Student: The target is a DUF2442 domain-containing protein from Bacillota: MYPRPKEVEYINEYKLLVTFDNMEKRIFNAEELLNDKWFVSLKNKGIFKNARIKYKTLEWPNGVDICPDDLYELSKPFIN

The starting minibinder is: SISLEDVLLIAIRSLNERPAAEAKKLLQEMLEEMKGHDSPEIVRNKKMLNETIAMVDKGLSNEEIVAILNGKLAEVKQ

The two are predicted to dock like this:
């Protein structure tokens, strides 16, 4: 089981800075996901910017969420 | 590795959204993530973070620091 998101901050465009419960910080870039039917509504910056963590899951105001394991796997570490 | 562009964007947003002390705390946490790594990319990132923290410590306003960082961001994007 991968680390779970604890905090999220909007950076710019479709990028979020995510802090995980192991204290790791990673950059999640949603741009590639915007072609997926589930995520396409996130093209709206007003929705995307307002990402939040609820119950160890990243979600957006319109009810879109992403599997925490996918979030960790798709995000990039600071060091690599 | 995290890009210098991303480092600048994170610093700019933090200074725009929160008091200087809280922004400094975030920048210090980012430096801690890079501790012990000395690739050229990481060295540049650490330098930028330390310079930003130094501006906070010297008492520049968040607006002044953000203006400086935006100038650096424009240089990186060229």
């Amino acid at each position: 089981m991968y680390p779970r998101p604890k905090e999220v901050e909007y950076i710019n465009e479709y990028k979020l800075l995510v802090t995980f419960d192991n204290m790791e910080k990673r950059i999640f870039n949603a741009e590639e996901l915007l072609n997926d039917k589930w995520f396409v509504s996130l093209k709206n910056k007003g929705i995307f910017k307002n990402a939040r963590i609820k119950y160890k899951t990243l979600e957006w105001p319109n009810g879109v969420d992403i599997c925490p394991d996918d979030l960790y796997e798709l995000s990039k570490p600071f060091i690599n | 590795s995290i890009s210098l562009e991303d480092v600048l964007l994170i610093a700019i947003r933090s200074l725009n959204e929160r008091p200087a002390a809280e922004a400094k705390k975030l920048l210090q946490e980012m430096l801690e993530e890079m501790k012990g790594h000395d690739s050229p990319e990481i060295v540049r990132n650490k330098k930028m973070l330390n310079e930003t923290i130094a501006m906070v410590d010297k008492g520049l306003s968040n607006e002044e620091i953000v203006a400086i960082l935006n100038g650096k961001l424009a240089e990186v994007k060229q």

All structures and outcomes here are computational predictions, not measurements.

How should the binder variant L9K+M30E+E33A rank against the starting parent? L9 packs against target N12, and M30 and E33 against target F78.

Tutor: Far below it, with no reliable docking predicted. Placing a charge beside the target's F78 ring while shortening its other neighbour may spoil a nonpolar patch, though no substitution is isolated.

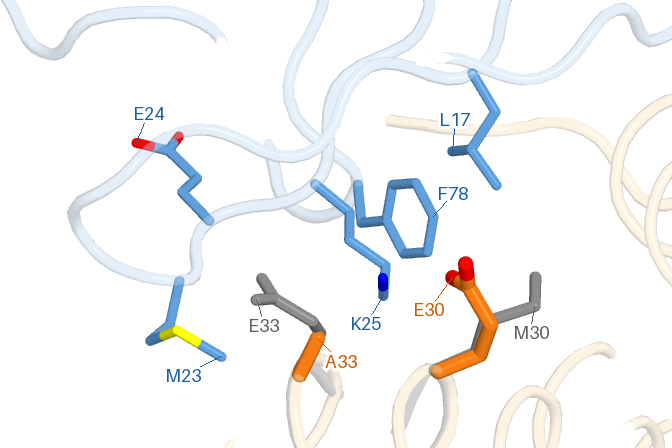
E33A and M30E on the parent's pose near target K25 and F78, with old side chains gray, new ones orange and target residues blue. Each close-up shows one of several predicted models, with close polar atoms joined by dashes; the text counts only contacts that most of the models share.

Student: Binder I42, in helix 3, rests on target I79. How would I42M fare?

Tutor: Likely far worse; no convincing complex emerges. Methionine is also hydrophobic, so isoleucine's compact, branched shape probably matters.

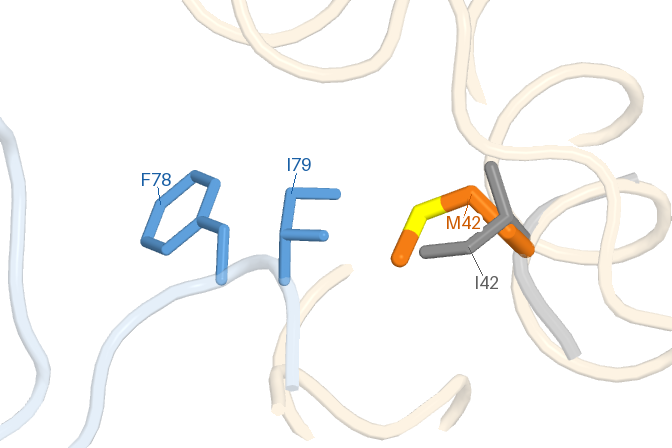
I42M on the parent's pose, beside target F78 and I79.

Student: Is D6H+L9A+R18Q an upgrade? D6 and R18 form salt bridges with target K15 and E9, and L9 meets target N12.

Tutor: No, a large predicted downgrade, without a dependable pose. Removing both charges and trimming the leucine plausibly costs too much together.

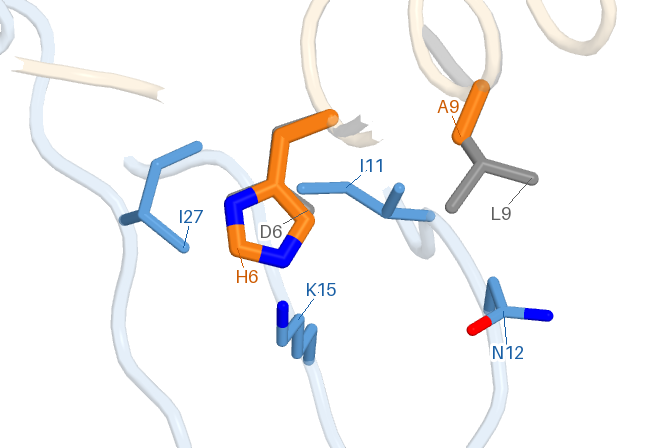
D6H and L9A on the parent's pose, near target N12 and K15.

Student: R13, in helix 1, packs against target Y10 and I11 and hydrogen-bonds to the Y10 backbone. Would R13H bind better or worse?

Tutor: Far better, by prediction, and it becomes the parent. Histidine keeps the backbone bond and I11 contact, and adds packing and a hydrogen bond with target E9. The compact ring seems to fit this strand well. Elsewhere, binder I10 gains target I27, M34 gains target F78, and I2 shifts its backbone bond from target F78 to P77.

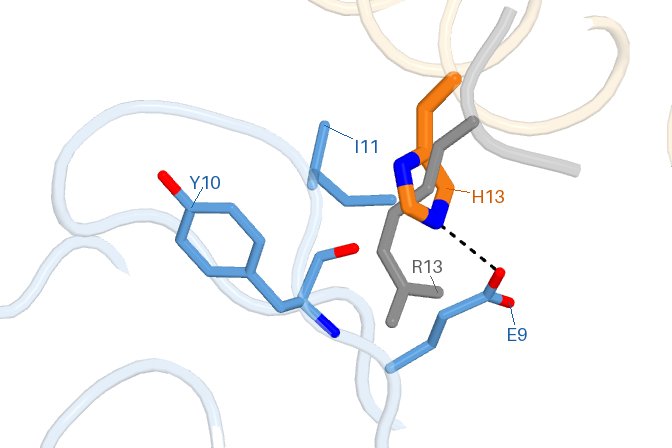
R13H with target E9, Y10 and I11.

Student: Does S3D+R18H+E33K leave binding intact? S3 grazes target K76 and R18 pairs with target E9. E33 lies against target E24, K25 and F78, bonding to the K25 backbone.

Tutor: No, it impairs predicted binding. D3 has no steady contact, H18 loses the salt bridge, and K33 retains only F78. Binder E29 also loses its bridge to K25, so weakened polar anchoring may be responsible.

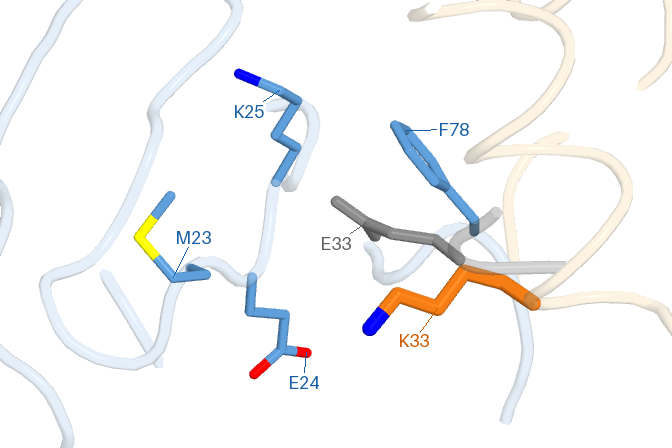
E33K with target M23, E24, K25 and F78.

Student: Should L27F+E33Q go into affinity maturation? L27 has no steady target contact, while E33 sits on that same E24, K25 and F78 patch.

Tutor: Yes, it is predicted to boost binding and is carried forward. Q33 keeps those contacts and adds a hydrogen bond to the target's M23 backbone. An amide can donate to a carbonyl, unlike a carboxylate, which may explain the gain. F27 stays off the target but could contribute indirectly.

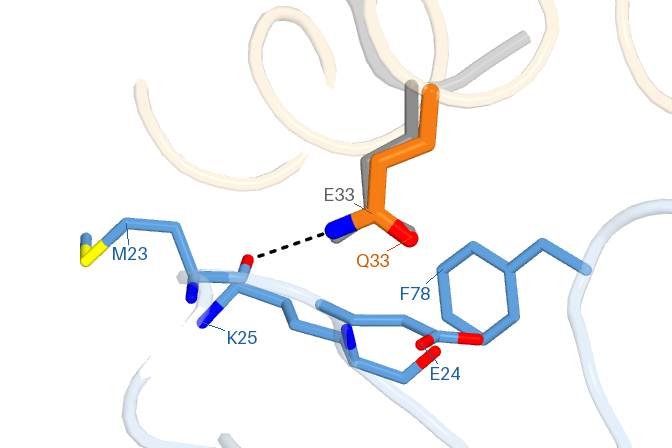
E33Q with target M23, E24, K25 and F78.

Student: Where should E41D+K77L rank? Neither binder position, in helices 3 and 4, steadily touches the target.

Tutor: Level with the parent in the predictions, so the parent stays. Both replacements also remain off the interface.

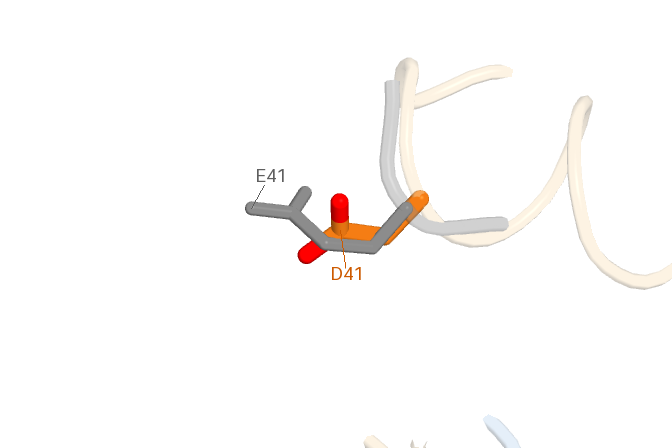
E41D, with no target residue close enough to draw.

Student: R18 and E29 form salt bridges with target E9 and K25, and Q33 bonds to the target's M23 and K25 backbone. How would R18S+E29D+Q33M fare?

Tutor: Likely far worse, with no trustworthy docking. Serine lacks the charge, aspartate has less reach, and methionine cannot replace the amide's bonds. Any of these could matter.

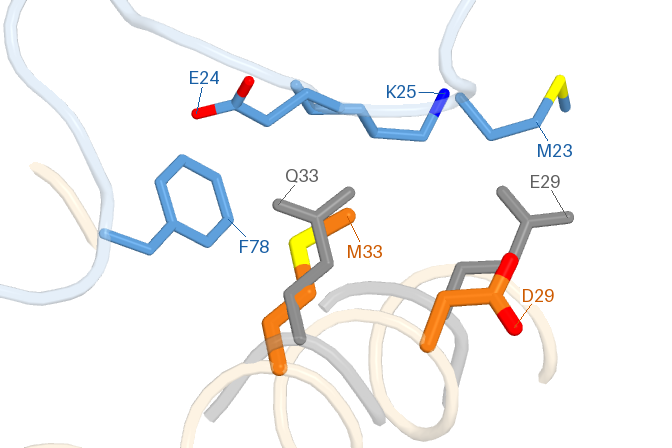
Q33M and E29D near target M23, E24, K25 and F78.

Student: Is L9N+R18K+M30F an upgrade? The old residues contact target N12, E9 and F78, respectively.

Tutor: No, a predicted downgrade, although all those contacts survive and F30 also reaches target L17 and K25. Binder I10 loses target L17, and Q33 loses target M23 and E24. The bulky ring may crowd its neighbours, but it is not tested alone.

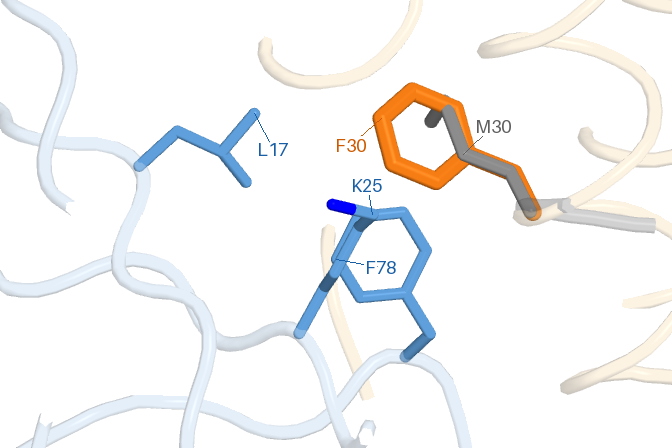
M30F with target L17, K25 and F78.

Student: Would S1W+L9H+M34F bind better or worse? S1 touches target I79 and N80, L9 target N12, and M34 target F78.

Tutor: Neither; predicted binding is about the same, and the parent stays. W1 keeps its partners, H9 adds a hydrogen bond to N12, and F34 adds target I79. However, binder H13 loses its bond to target E9 and L26 leaves target K25, so gains and losses may cancel.

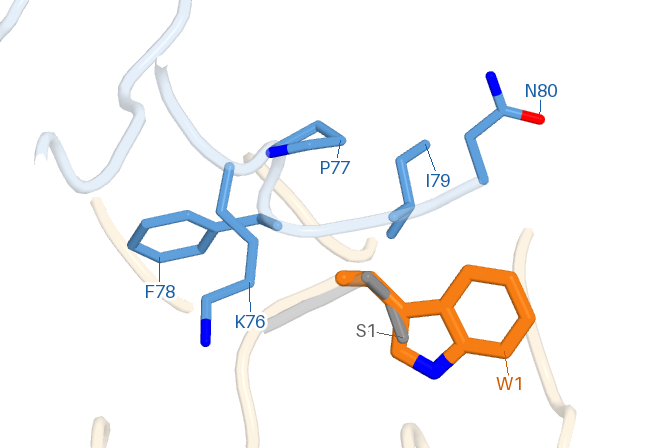
S1W beside target K76 through N80.

Student: I2 packs against target I27, K76 and F78, with a backbone bond to P77. Does I2H leave binding intact?

Tutor: No, it severely impairs predicted binding, leaving no credible pose. A polar, flat ring probably cannot fill the largely nonpolar site that isoleucine occupies.

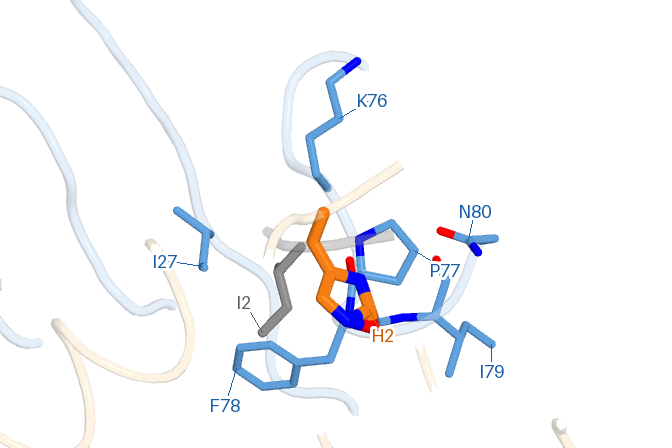
I2H with target I27 and K76 through N80.

Student: Should E17V+K47Q+N70E go into affinity maturation? None of these binder residues has a steady target contact.

Tutor: Yes, predicted binding improves, making this the parent. V17 just brushes target E9, while the others remain off the interface. Removing a negative charge near E9 might help, but the contacts do not really explain the gain.

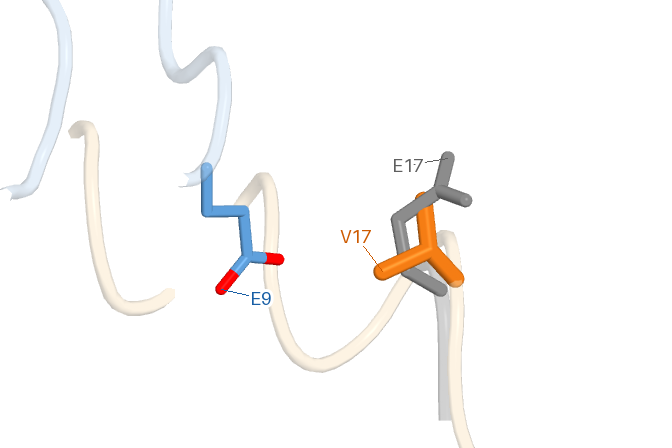
E17V near target E9.

Student: How should E29M+Q33D rank? In helix 2, E29 pairs with target K25, and Q33 grips target M23 to K25 and F78.

Tutor: Far below the parent, by prediction. M29 still packs against K25 but cannot form the salt bridge. D33 only skims target F78 and I79, apparently too short for glutamine's contacts and unable to donate its hydrogen bonds.

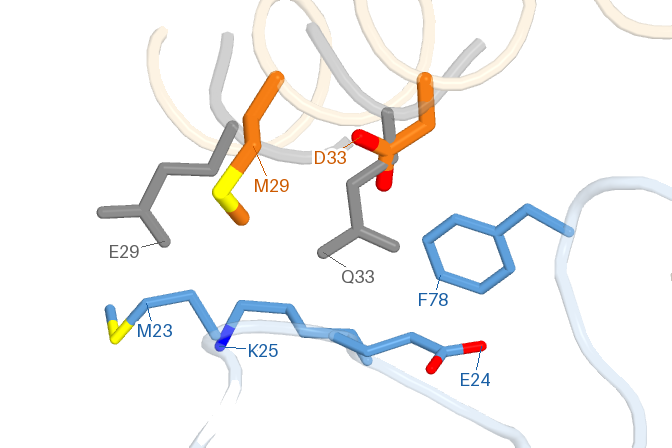
Q33D and E29M with target M23, E24, K25 and F78.

Student: S1 touches target I79, R18 pairs with target E9, and L26 covers target L17 and K25. How would S1E+R18E+L26K fare?

Tutor: Likely far worse. E1 adds contact with target N80, but E18 puts a negative charge beside E9. K26 turns to pair with E9, abandoning L17 and K25, and binder H13 loses its E9 bond. Repulsion and lost packing plausibly outweigh the new pairing.

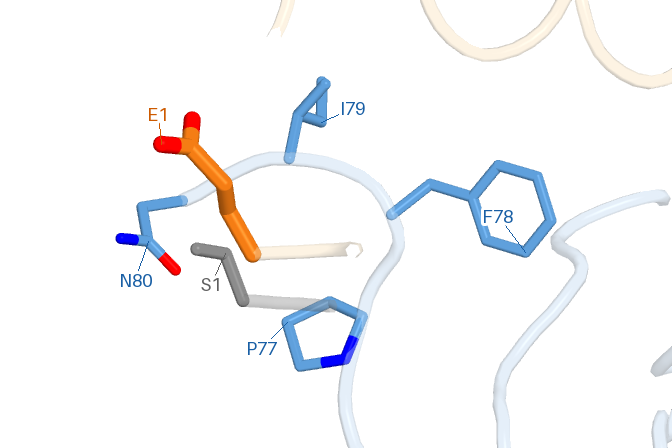
S1E beside target P77 through N80.

Student: Is L26M an upgrade, given that leucine spans target L17 and K25?

Tutor: No, a predicted downgrade. Methionine keeps L17 but loses K25, suggesting that leucine's branched end covers both more effectively.

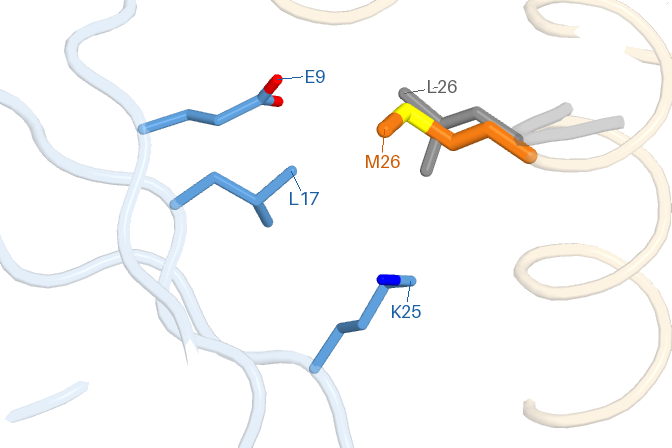
L26M with target E9, L17 and K25.

Student: Would I10L+L26V+I42T bind better or worse? I10 sits on target I11, L17 and I27, L26 on target L17 and K25, and I42 on target I79.

Tutor: Far worse, the predictions say. L10 keeps its partners and adds target F78, but V26 loses steady contact and T42 hardly reaches I79. The two smaller side chains probably leave gaps.

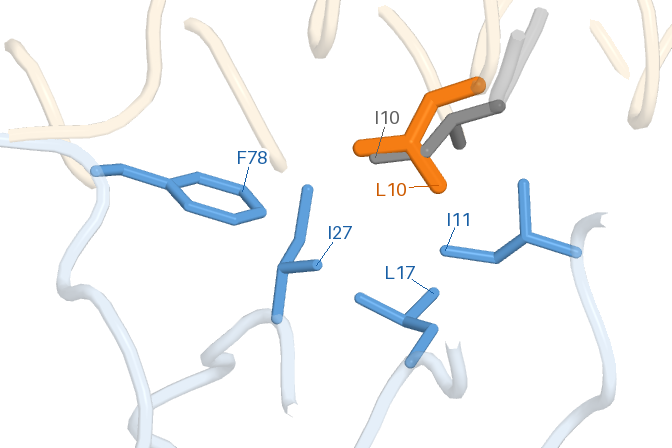
I10L with target I11, L17, I27 and F78.

Student: Does S1Q+Q33D+E75K leave binding intact? S1 meets target I79, Q33 holds target M23 to K25 and F78, and E75 has no steady contact.

Tutor: No, predicted binding falls sharply. Q1 adds target N80 and K75 stays off the interface. D33 again loses the backbone bonds, and binder I10 again loses target I11. The repetition points toward Q33D, though it never appears alone.

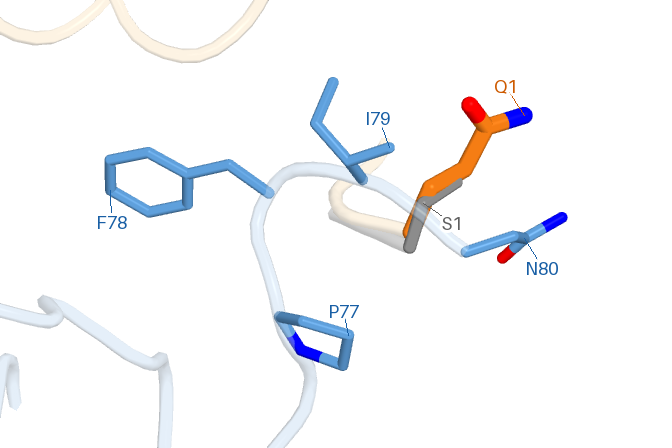
S1Q beside target P77 through N80.

Student: Which design is best overall, and what does this target want?

Tutor: The best carries R13H+E17V+L27F+E33Q+K47Q+N70E and is predicted to bind far better than the start, with a confidently modelled interface: SISLEDVLLIAIHSLNVRPAAEAKKLFQEMLEQMKGHDSPEIVRNKQMLNETIAMVDKGLSNEEIVAILEGKLAEVKQ

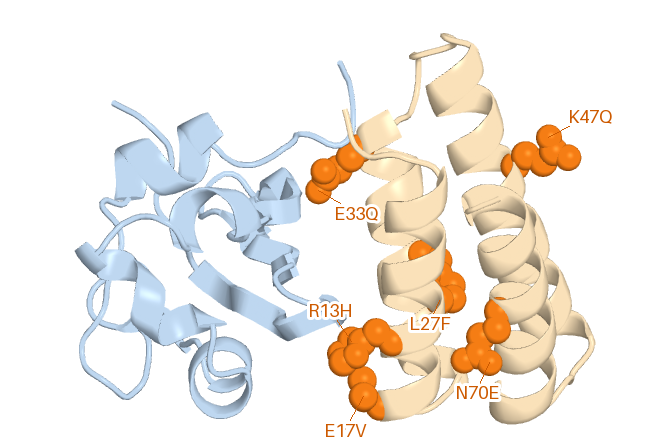
The final complex, with the target pale blue, the binder pale orange and substituted side chains as orange spheres.

Tutor: The predictions favor branched hydrophobic side chains at binder I2, L26 and I42, covering target I27 and F78, L17 and K25, and I79, respectively. A single substitution at each lowers predicted binding. Binder I10, M30 and M34 complete this nonpolar surface.

Around it, they favor histidine at 13 against the target's E9 to I11 strand, the clearest gain, and glutamine at 33 for the target's M23 and K25 backbone. They also support keeping binder D6, R18 and E29 paired with target K15, E9 and K25, although that evidence comes from combined substitutions. Positions 1, 9 and 34 appear more tolerant.

The changes to avoid are histidine at 2, methionine at 26 or 42 and, less certainly, smaller residues at those two sites, aspartate at 33, or negative charge facing target E9. Extra contacts alone do not ensure better predicted binding.